The target is ubiquitinyl hydrolase 1: MPHWECAIEGDTDRFDRVEDLIIHQATEHERIECQVCGTVLPDGYFAIRHAFDEHSRAEYVRAYDATSDEVRRREKIKEAIEDEADINEVIDRLEGNGPRA

The starting nanobody, numbered sequentially along its chain, is: EVQLVESGGGVVQPGGSLRLSCAASGFTIEDRIMYWYRQAAGIERELIASINILGETKYADSVKGRFTISRDNSENTMYLQMNSLRAEDTGLYYCVKAPFSSSPFVRVNGPKHWGQGTLVTVSS

This is the structural model for those sequences.
Amino acid sequence: MPHWECAIEGDTDRFDRVEDLIIHQATEHERIECQVCGTVLPDGYFAIRHAFDEHSRAEYVRAYDATSDEVRRREKIKEAIEDEADINEVIDRLEGNGPRA
Amino acid sequence: EVQLVESGGGVVQPGGSLRLSCAASGFTIEDRIMYWYRQAAGIERELIASINILGETKYADSVKGRFTISRDNSENTMYLQMNSLRAEDTGLYYCVKAPFSSSPFVRVNGPKHWGQGTLVTVSS
Repeated sequence: MPHWECAIEGDTDRFDRVEDLIIHQATEHERIECQVCGTVLPDGYFAIRHAFDEHSRAEYVRAYDATSDEVRRREKIKEAIEDEADINEVIDRLEGNGPRA
Repeated sequence: EVQLVESGGGVVQPGGSLRLSCAASGFTIEDRIMYWYRQAAGIERELIASINILGETKYADSVKGRFTISRDNSENTMYLQMNSLRAEDTGLYYCVKAPFSSSPFVRVNGPKHWGQGTLVTVSS
């Protein structure tokens, strides 16, 4: 049963494969700006990864008015994606998988 | 309610200086990325300076070395110090706040909050 949901701005699209979710988030939603540092990123997984790899918990909480529970939930989502995803497939599809001419 | 009120614009000769202010209310200015944009007549808005929550600043090439963005957190106010002004700096200057989003990250093209602008005229 599909259990990955986009959730960006009320988007309820669902995916069986996490790689399809990540691609959908990166390609069907506008790029975002990290509210800590201003780095422009694909929305979704790549934005979450950037936030937790590049910034402290305190910086994240301050920039996003996030509760401690929200931070923990985002960390768990990041970990769940990383445990399941073939990130090499995602990168391949984003860099080389344009429509055939 | 978010409000951004710019002031400090005026008429100045080339080579002169101005300091723009942006008084913010409805949010804590140090907790948001803040921007200065400008718009000359008939031209698209240009991002000229930003300051992020870490205090790191960025500038458009056209203003580097001449303009300085800063903030005074106790007054909830952002500033743009403009030195060595040139005729091409003429335009309407906007204080801009990064948008809110329900996601942990804000879209590049999401709605920013804009002030009404303050006019800077550089003329001989």

All structures and binding outcomes here are computed predictions, with no measurements behind them.

The binder bearing R32A, I53V and F105G is predicted to stick far worse than the starting design. Originally, Arg32 in CDR1 hydrogen-bonds to the backbone of target Ala63, Ile53 in CDR2 pairs backbones with target Val36, and Phe105 in CDR3 sits among target Ile32, Ala47, Ile48, Ala51 and Tyr64. The variant has no reliable placement, and no single change can be blamed.

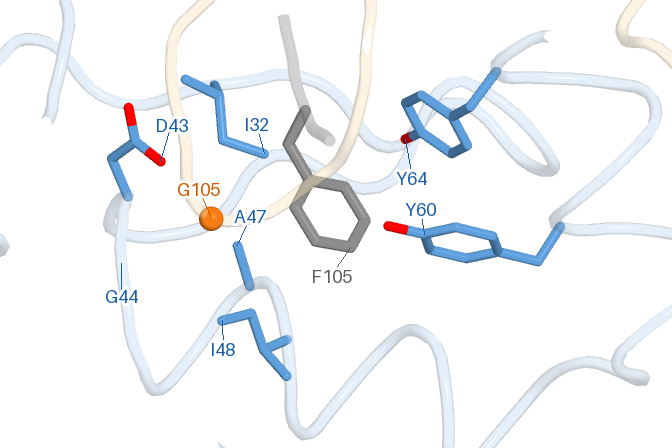
F105G overlaid on the earlier pose near target Ile32, Ile48 and Tyr64, with the old side chain gray, the new residue orange and target residues blue. Here and below, any dashes link polar atoms that lie close in one sampled model; the text goes by what most predictions agree on, which may be fewer bonds.

According to the structural model, D31W decreases binding. The binder's Asp31 lies against target Arg62 and forms a salt bridge with it. Tryptophan is uncharged and much larger, so this spot may prefer a small polar side chain.

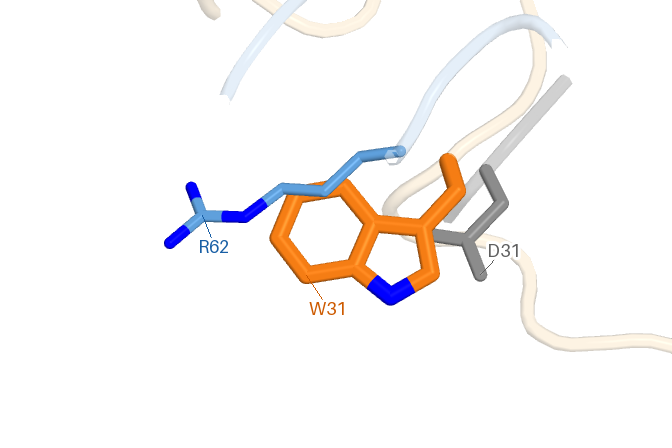
D31W beside target Arg62.

With A98H, R107K and V108D in place, predicted binding falls steeply. In CDR3, Ala98 only grazes target Gln35, but Arg107 forms salt bridges with target Glu9 and Glu30, and Val108 rests on target Arg31, Ile32 and Val40. Putting a carboxylate against that largely nonpolar patch is one plausible cost.

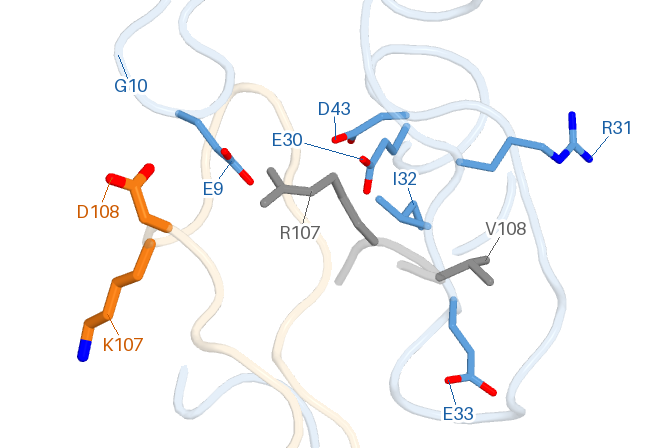
R107K and V108D overlaid on the earlier pose, near target Glu9, Glu30 and Ile32.

Swapped into the starting design, Y35H, F105I and V106Y severely impair modelled binding. Tyr35 normally hydrogen-bonds to target Glu33, which also pairs backbones with binder Val106, next to the hydrophobic contacts of Phe105. The shorter histidine might not reach, but the variant's position is too uncertain to tell.

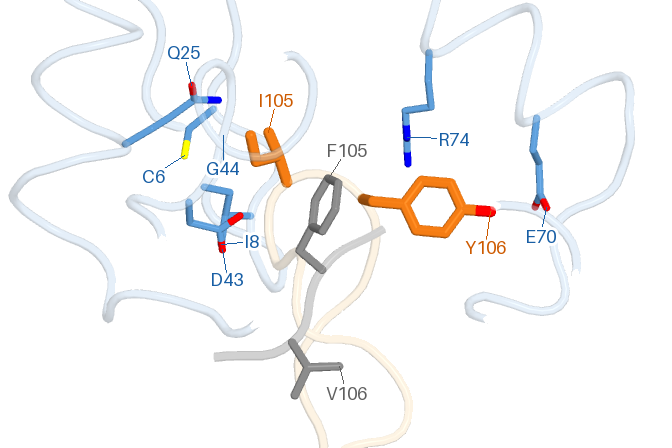
F105I and V106Y overlaid on the earlier pose, with target Ile8, Asp43 and Arg74.

The binder carrying N52L, P104G and R107H is expected to hold on far more weakly than the starting design. Leucine cannot make Asn52's hydrogen bond to the backbone of target Cys37. Glycine lacks the ring that Pro104 sets against target Tyr60 and Arg74, and mostly neutral histidine is a poor substitute in Arg107's salt bridges. Any of these could matter.

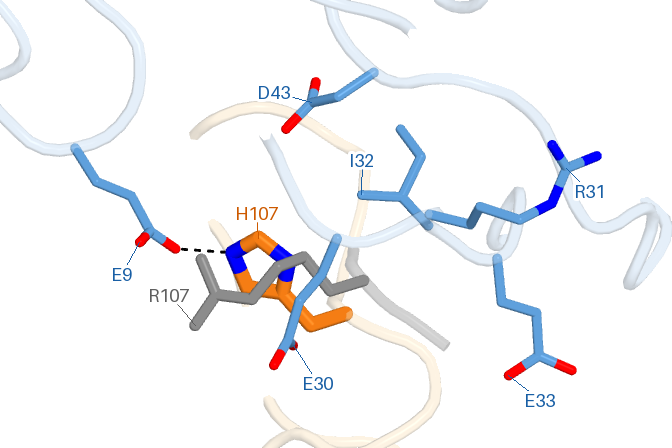
R107H near target Glu9, Glu30 and Ile32.

In the model, R32I, F100N and V108D greatly decrease binding. Phe100 in CDR3 only brushes target Asp65, so likelier causes are the loss of Arg32's hydrogen bond and, again, an acid facing target Ile32 and Val40.

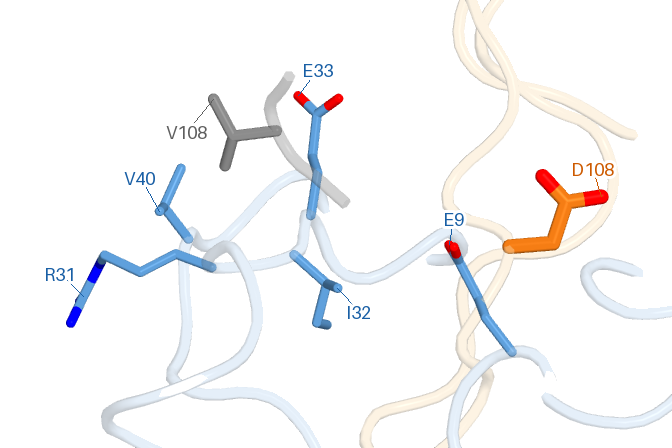
V108D overlaid on the earlier pose, near target Arg31, Ile32 and Val40.

With Y35D, N52Y and F105N, computed binding drops sharply. Aspartate would put a negative charge near target Glu33, tyrosine may crowd target Cys37, and asparagine brings an amide to the greasy surface under Phe105. These are inferences, since the variant settles into no convincing position.

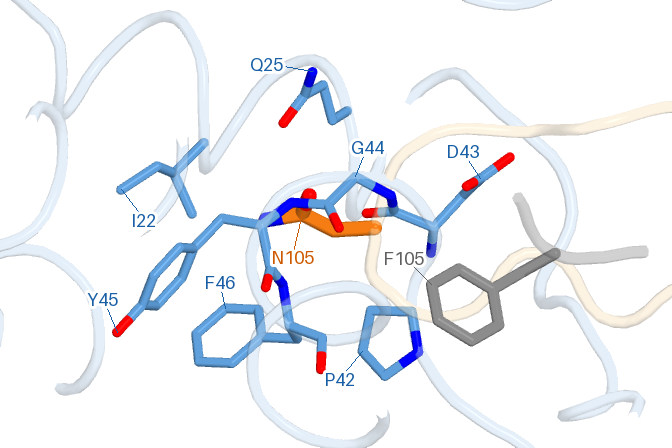
F105N overlaid on the earlier pose, with target Asp43, Tyr45 and Phe46.

Introducing I53L, K58N and G110D badly impairs predicted binding. Neither Lys58 nor Gly110 touches the target consistently, whereas Ile53 fits against target Val36 and Ala63. Leucine's different branching could disturb that fit, or the other changes could reshape the binder's loops.

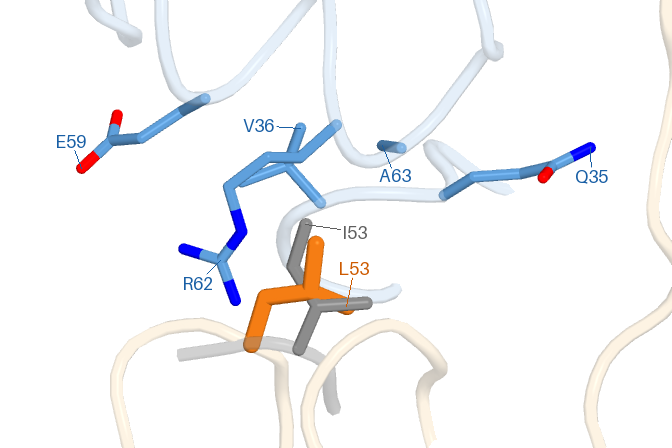
I53L near target Val36, Arg62 and Ala63.

The binder bearing R32S alone is predicted to stick worse than the starting design. Serine is probably too short to reach the backbone of target Ala63 as arginine does. Because this change is isolated, it argues directly for keeping Arg32.

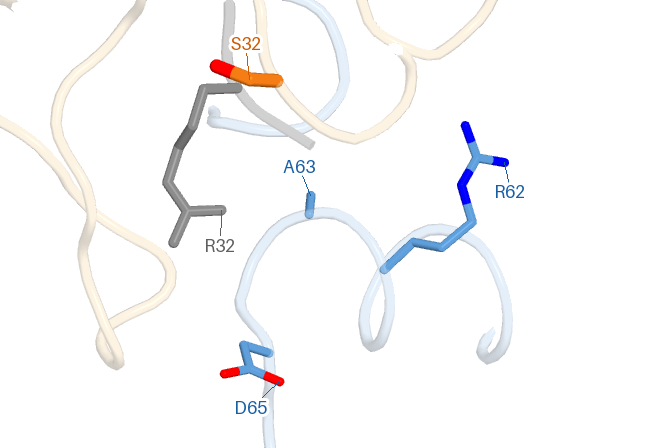
R32S near target Arg62, Ala63 and Asp65.

According to the model, N52Y, R107N and V108E decrease binding by a wide margin. They remove the amide that bonds to target Cys37 and the positive charge that meets target Glu9 and Glu30. Adding glutamate near those acids may compound the problem. The starting design remains the best so far.

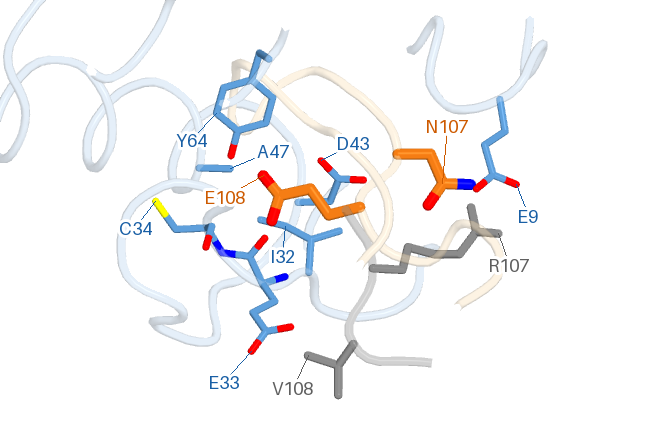
V108E and R107N overlaid on the earlier pose, with target Glu9, Ile32 and Asp43.

With D31N, I53V and S102K in place, predicted binding rises greatly, and all three changes are carried forward. Asn31 trades the salt bridge to target Arg62 for a hydrogen bond, while the binder's own Glu30 takes over the charge pairing. Val53 keeps the backbone pairing with target Val36.

In CDR3, Ser102 only skimmed target Arg74. Lys102 bonds to it through its backbone, hydrogen-bonds to the backbone of target Asp65 and forms a salt bridge with target Glu70. Binder Phe100 also settles against target Tyr64. These gains seem to outweigh losses such as Val108's backbone pairing with target Arg31, though the credit cannot be divided among the changes.

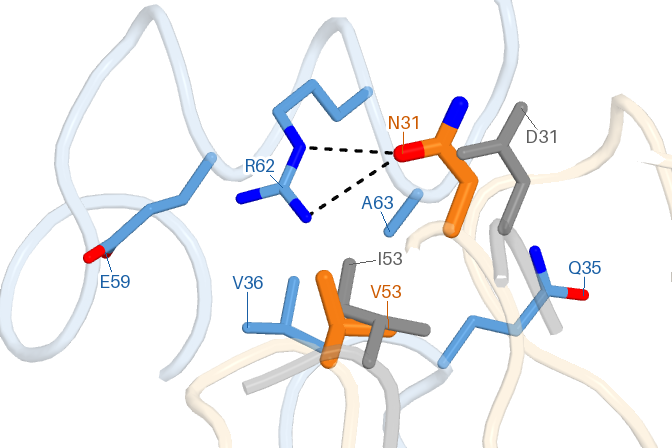
I53V and D31N near target Val36, Arg62 and Ala63.

Swapped into this new best design, N52P, L54N and R107K heavily impair modelled binding. Proline cannot supply Asn52's hydrogen bond to target Cys37, and asparagine gives up the nonpolar surface that Leu54 lays on target Val36 and Glu59. Lysine keeps the charge that Arg107 now offers target Glu9 and Asp43, so CDR2 is a reasonable suspect, but there is no dependable structure to check.

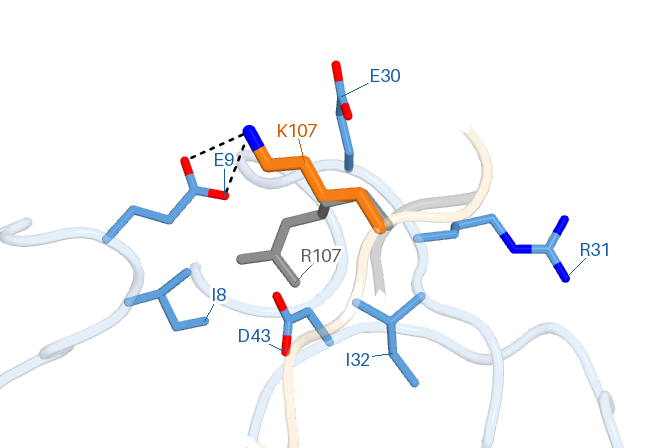
R107K near target Glu9, Glu30 and Asp43.

The binder bearing F105G is predicted to stick better than the best design so far, and the change is kept. Phe105 was lying against target Ile32, Glu33, Cys34, Ala47 and Ile48. Glycine makes only glancing contacts, while binder Arg107 regains its packing against target Glu30.

The contacts alone don't explain the gain, though glycine may let the loop sit with less strain. Both F105G and I53V were in the first variant, so a poor combination need not rule out its members.

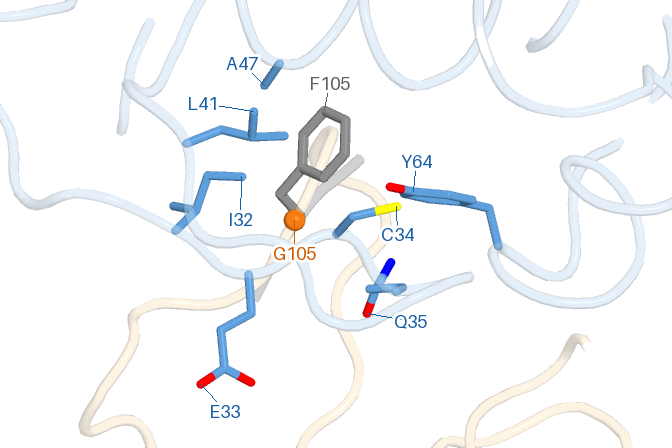
F105G near target Ile32, Glu33, Ala47 and Tyr64.

The model indicates that A98R, F100Q and N109S decrease binding. Arg98 gains a salt bridge to target Glu33 where alanine had no steady contact, and position 109 stays out of the interface. Gln100 replaces aromatic packing on target Tyr64 and Asp65 with hydrogen bonds to the target backbone at Ala63 and Tyr64. Polar groups must shed water to pair up, so the new bonds may not repay the lost packing.

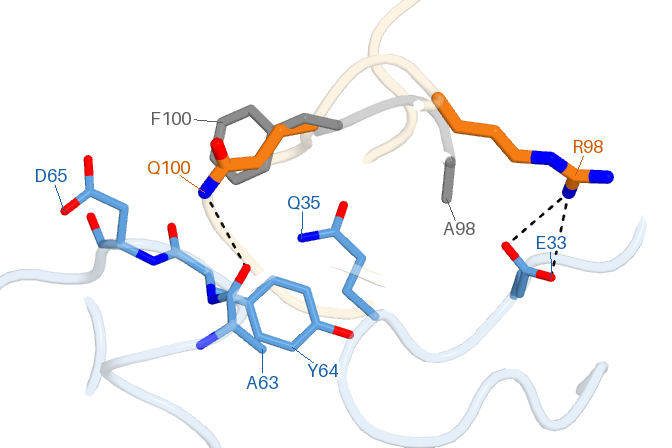
F100Q and A98R near target Glu33, Tyr64 and Asp65.

With G105T, V106W and R107H in place, computed binding falls. Unlike glycine, Thr105 hydrogen-bonds to target Asp43 and Gly44. Trp106 reaches target Ile8, Ile48 and Ile77 but abandons valine's backbone pairing with target Glu33. Position 107 shifts from target Glu30 to Ile32, and binder Val108 loses its hold on target Ile32 and Val40. The added bulk appears to rearrange the loop unprofitably.

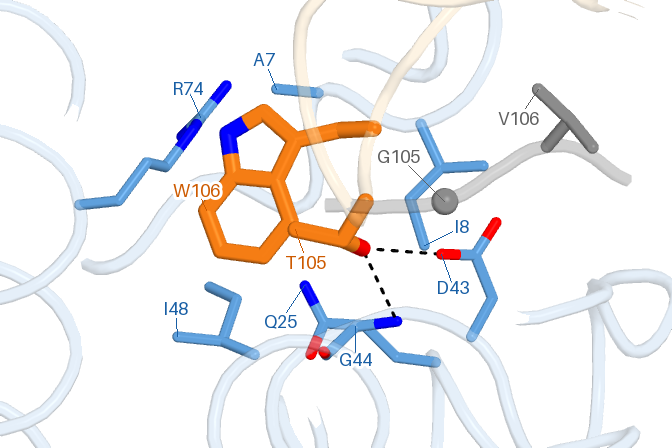
V106W and G105T near target Ile8, Asp43 and Ile48, with the old binder overlaid on the new pose.

Placed in the best design so far, N31D, V53I and F100R strongly impair predicted binding. The two reversions restore Asp31's salt bridge with target Arg62 and Ile53's contact with target Ala63. However, Arg100 leaves target Tyr64 and Asp65 and scarcely reaches target Gln35, while binder Pro104 loses its hydrogen bond to target Tyr64. Losing the aromatic ring may contribute, though the reversions could too.

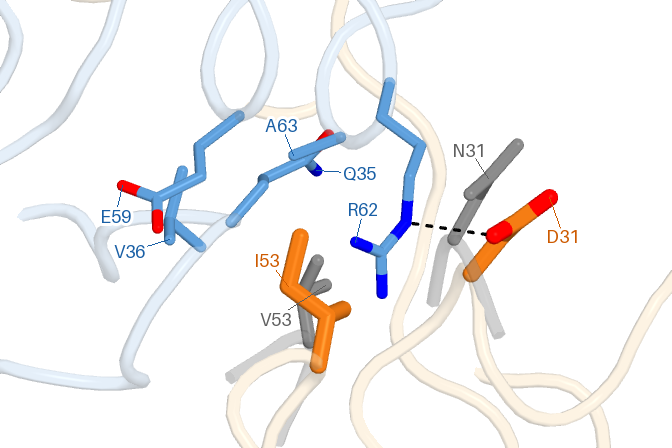
V53I and N31D near target Val36, Arg62 and Ala63.

The binder with N31D, F100R and S103G is expected to stick far worse than the best design so far. Asp31 and Arg100 form salt bridges with target Arg62 and Asp65 respectively, and position 103 makes only light contact either way. Phe100's packing and Lys102's bridge to target Glu70 both disappear, and the new charge pairs apparently do not compensate.

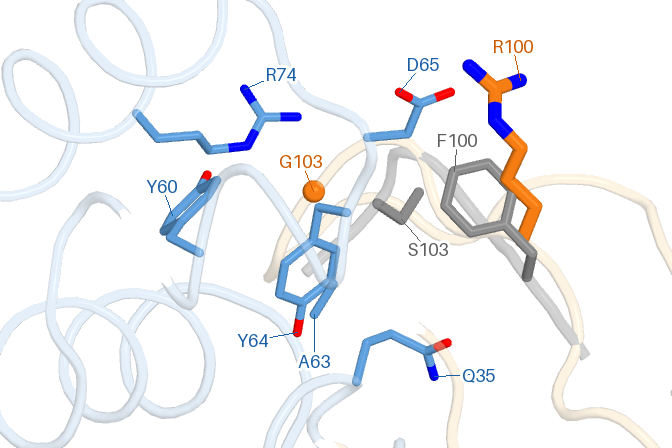
F100R and S103G near target Tyr64, Asp65 and Arg74.

According to the structural model, S103R, V106M and R107G increase binding, so they are carried forward. Arg103 lies against target Arg74, which serine hardly touched, despite their like charges. Met106 exchanges valine's contacts with target Glu33 and Gln35 for packing on target Ala7 and Arg74. Gly107 gives up target Glu30 and bonds through its backbone to target Asp43.

Meanwhile, binder Pro104 gains contact with target Ala51, Tyr60 and Tyr64. The benefit plausibly comes from reseating the whole loop against the target's helices, and no one change can claim it.

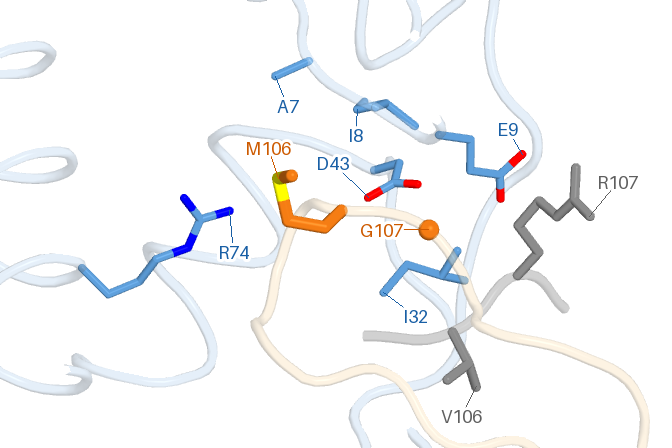
R107G and V106M near target Ala7, Asp43 and Arg74, with the old binder overlaid on the new pose.

With N31D, F100R and R103N in place, predicted binding falls. Asn103 still touches target Arg74 and removes the like-charge pairing. But Asp31 and Arg100 trade packing for salt bridges with target Arg62 and Asp65, and binder Glu30 loses its own bridge to that arginine. The neighboring acids at 30 and 31 may be competing for one partner.

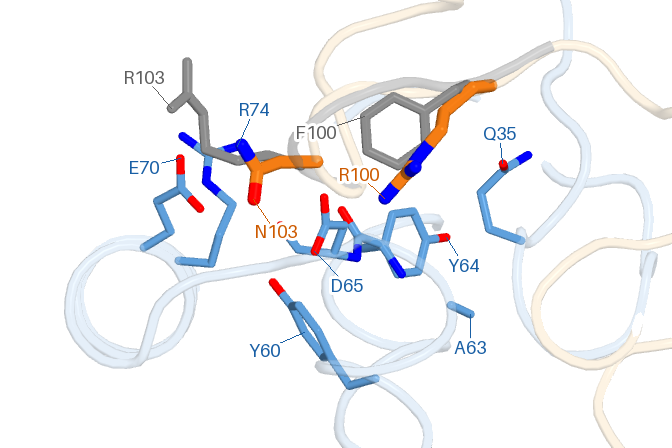
R103N and F100R near target Tyr64, Asp65 and Arg74.

The best design overall carries D31N, I53V, S102K, S103R, F105G, V106M and R107G, and is predicted to bind far better than the start, with a confidently modelled interface: EVQLVESGGGVVQPGGSLRLSCAASGFTIENRIMYWYRQAAGIERELIASINVLGETKYADSVKGRFTISRDNSENTMYLQMNSLRAEDTGLYYCVKAPFSKRPGMGVNGPKHWGQGTLVTVSS

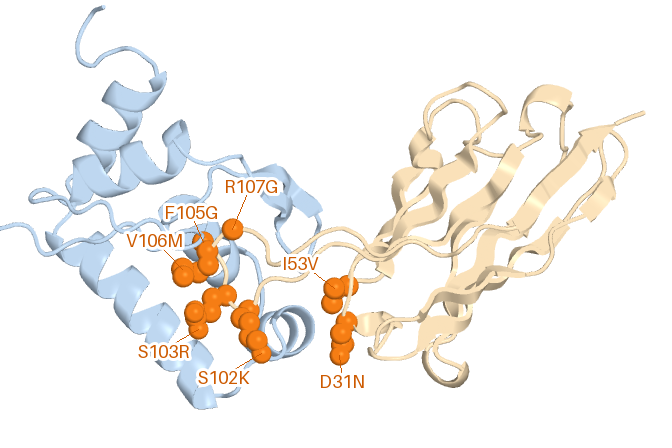
The final complex, with the target pale blue, the binder pale orange and side chains that differ from the start as orange spheres.

For this target, the predictions favor a polar CDR1, with Glu30 and a neutral Asn31 sharing target Arg62, a long Arg32 reaching the backbone of target Ala63, and Tyr35 bonding to target Glu33. In CDR2, they favor Asn52's amide at target Cys37 and aliphatic Val53 and Leu54 around target Val36.

In CDR3, they favor an aromatic Phe100 on target Tyr64 and Pro104 nestled among target Ile48, Ala51, Tyr60 and Tyr64. Long side chains at 103 and 106 lie against target Arg74, with glycines at 105 and 107 probably helping the loop fit. Lys102 belongs to the set with the largest predicted gain, although its contacts are not prominent in the final interface.

The clearest things to avoid are tryptophan at binder position 31 and serine at 32, each tested alone. Acids at 108, replacements for Asn52 or Phe100, and N31D paired with F100R all accompany weaker predicted binding, but only ever in combinations. Be wary, too, of giving up Phe100's packing for an extra salt bridge.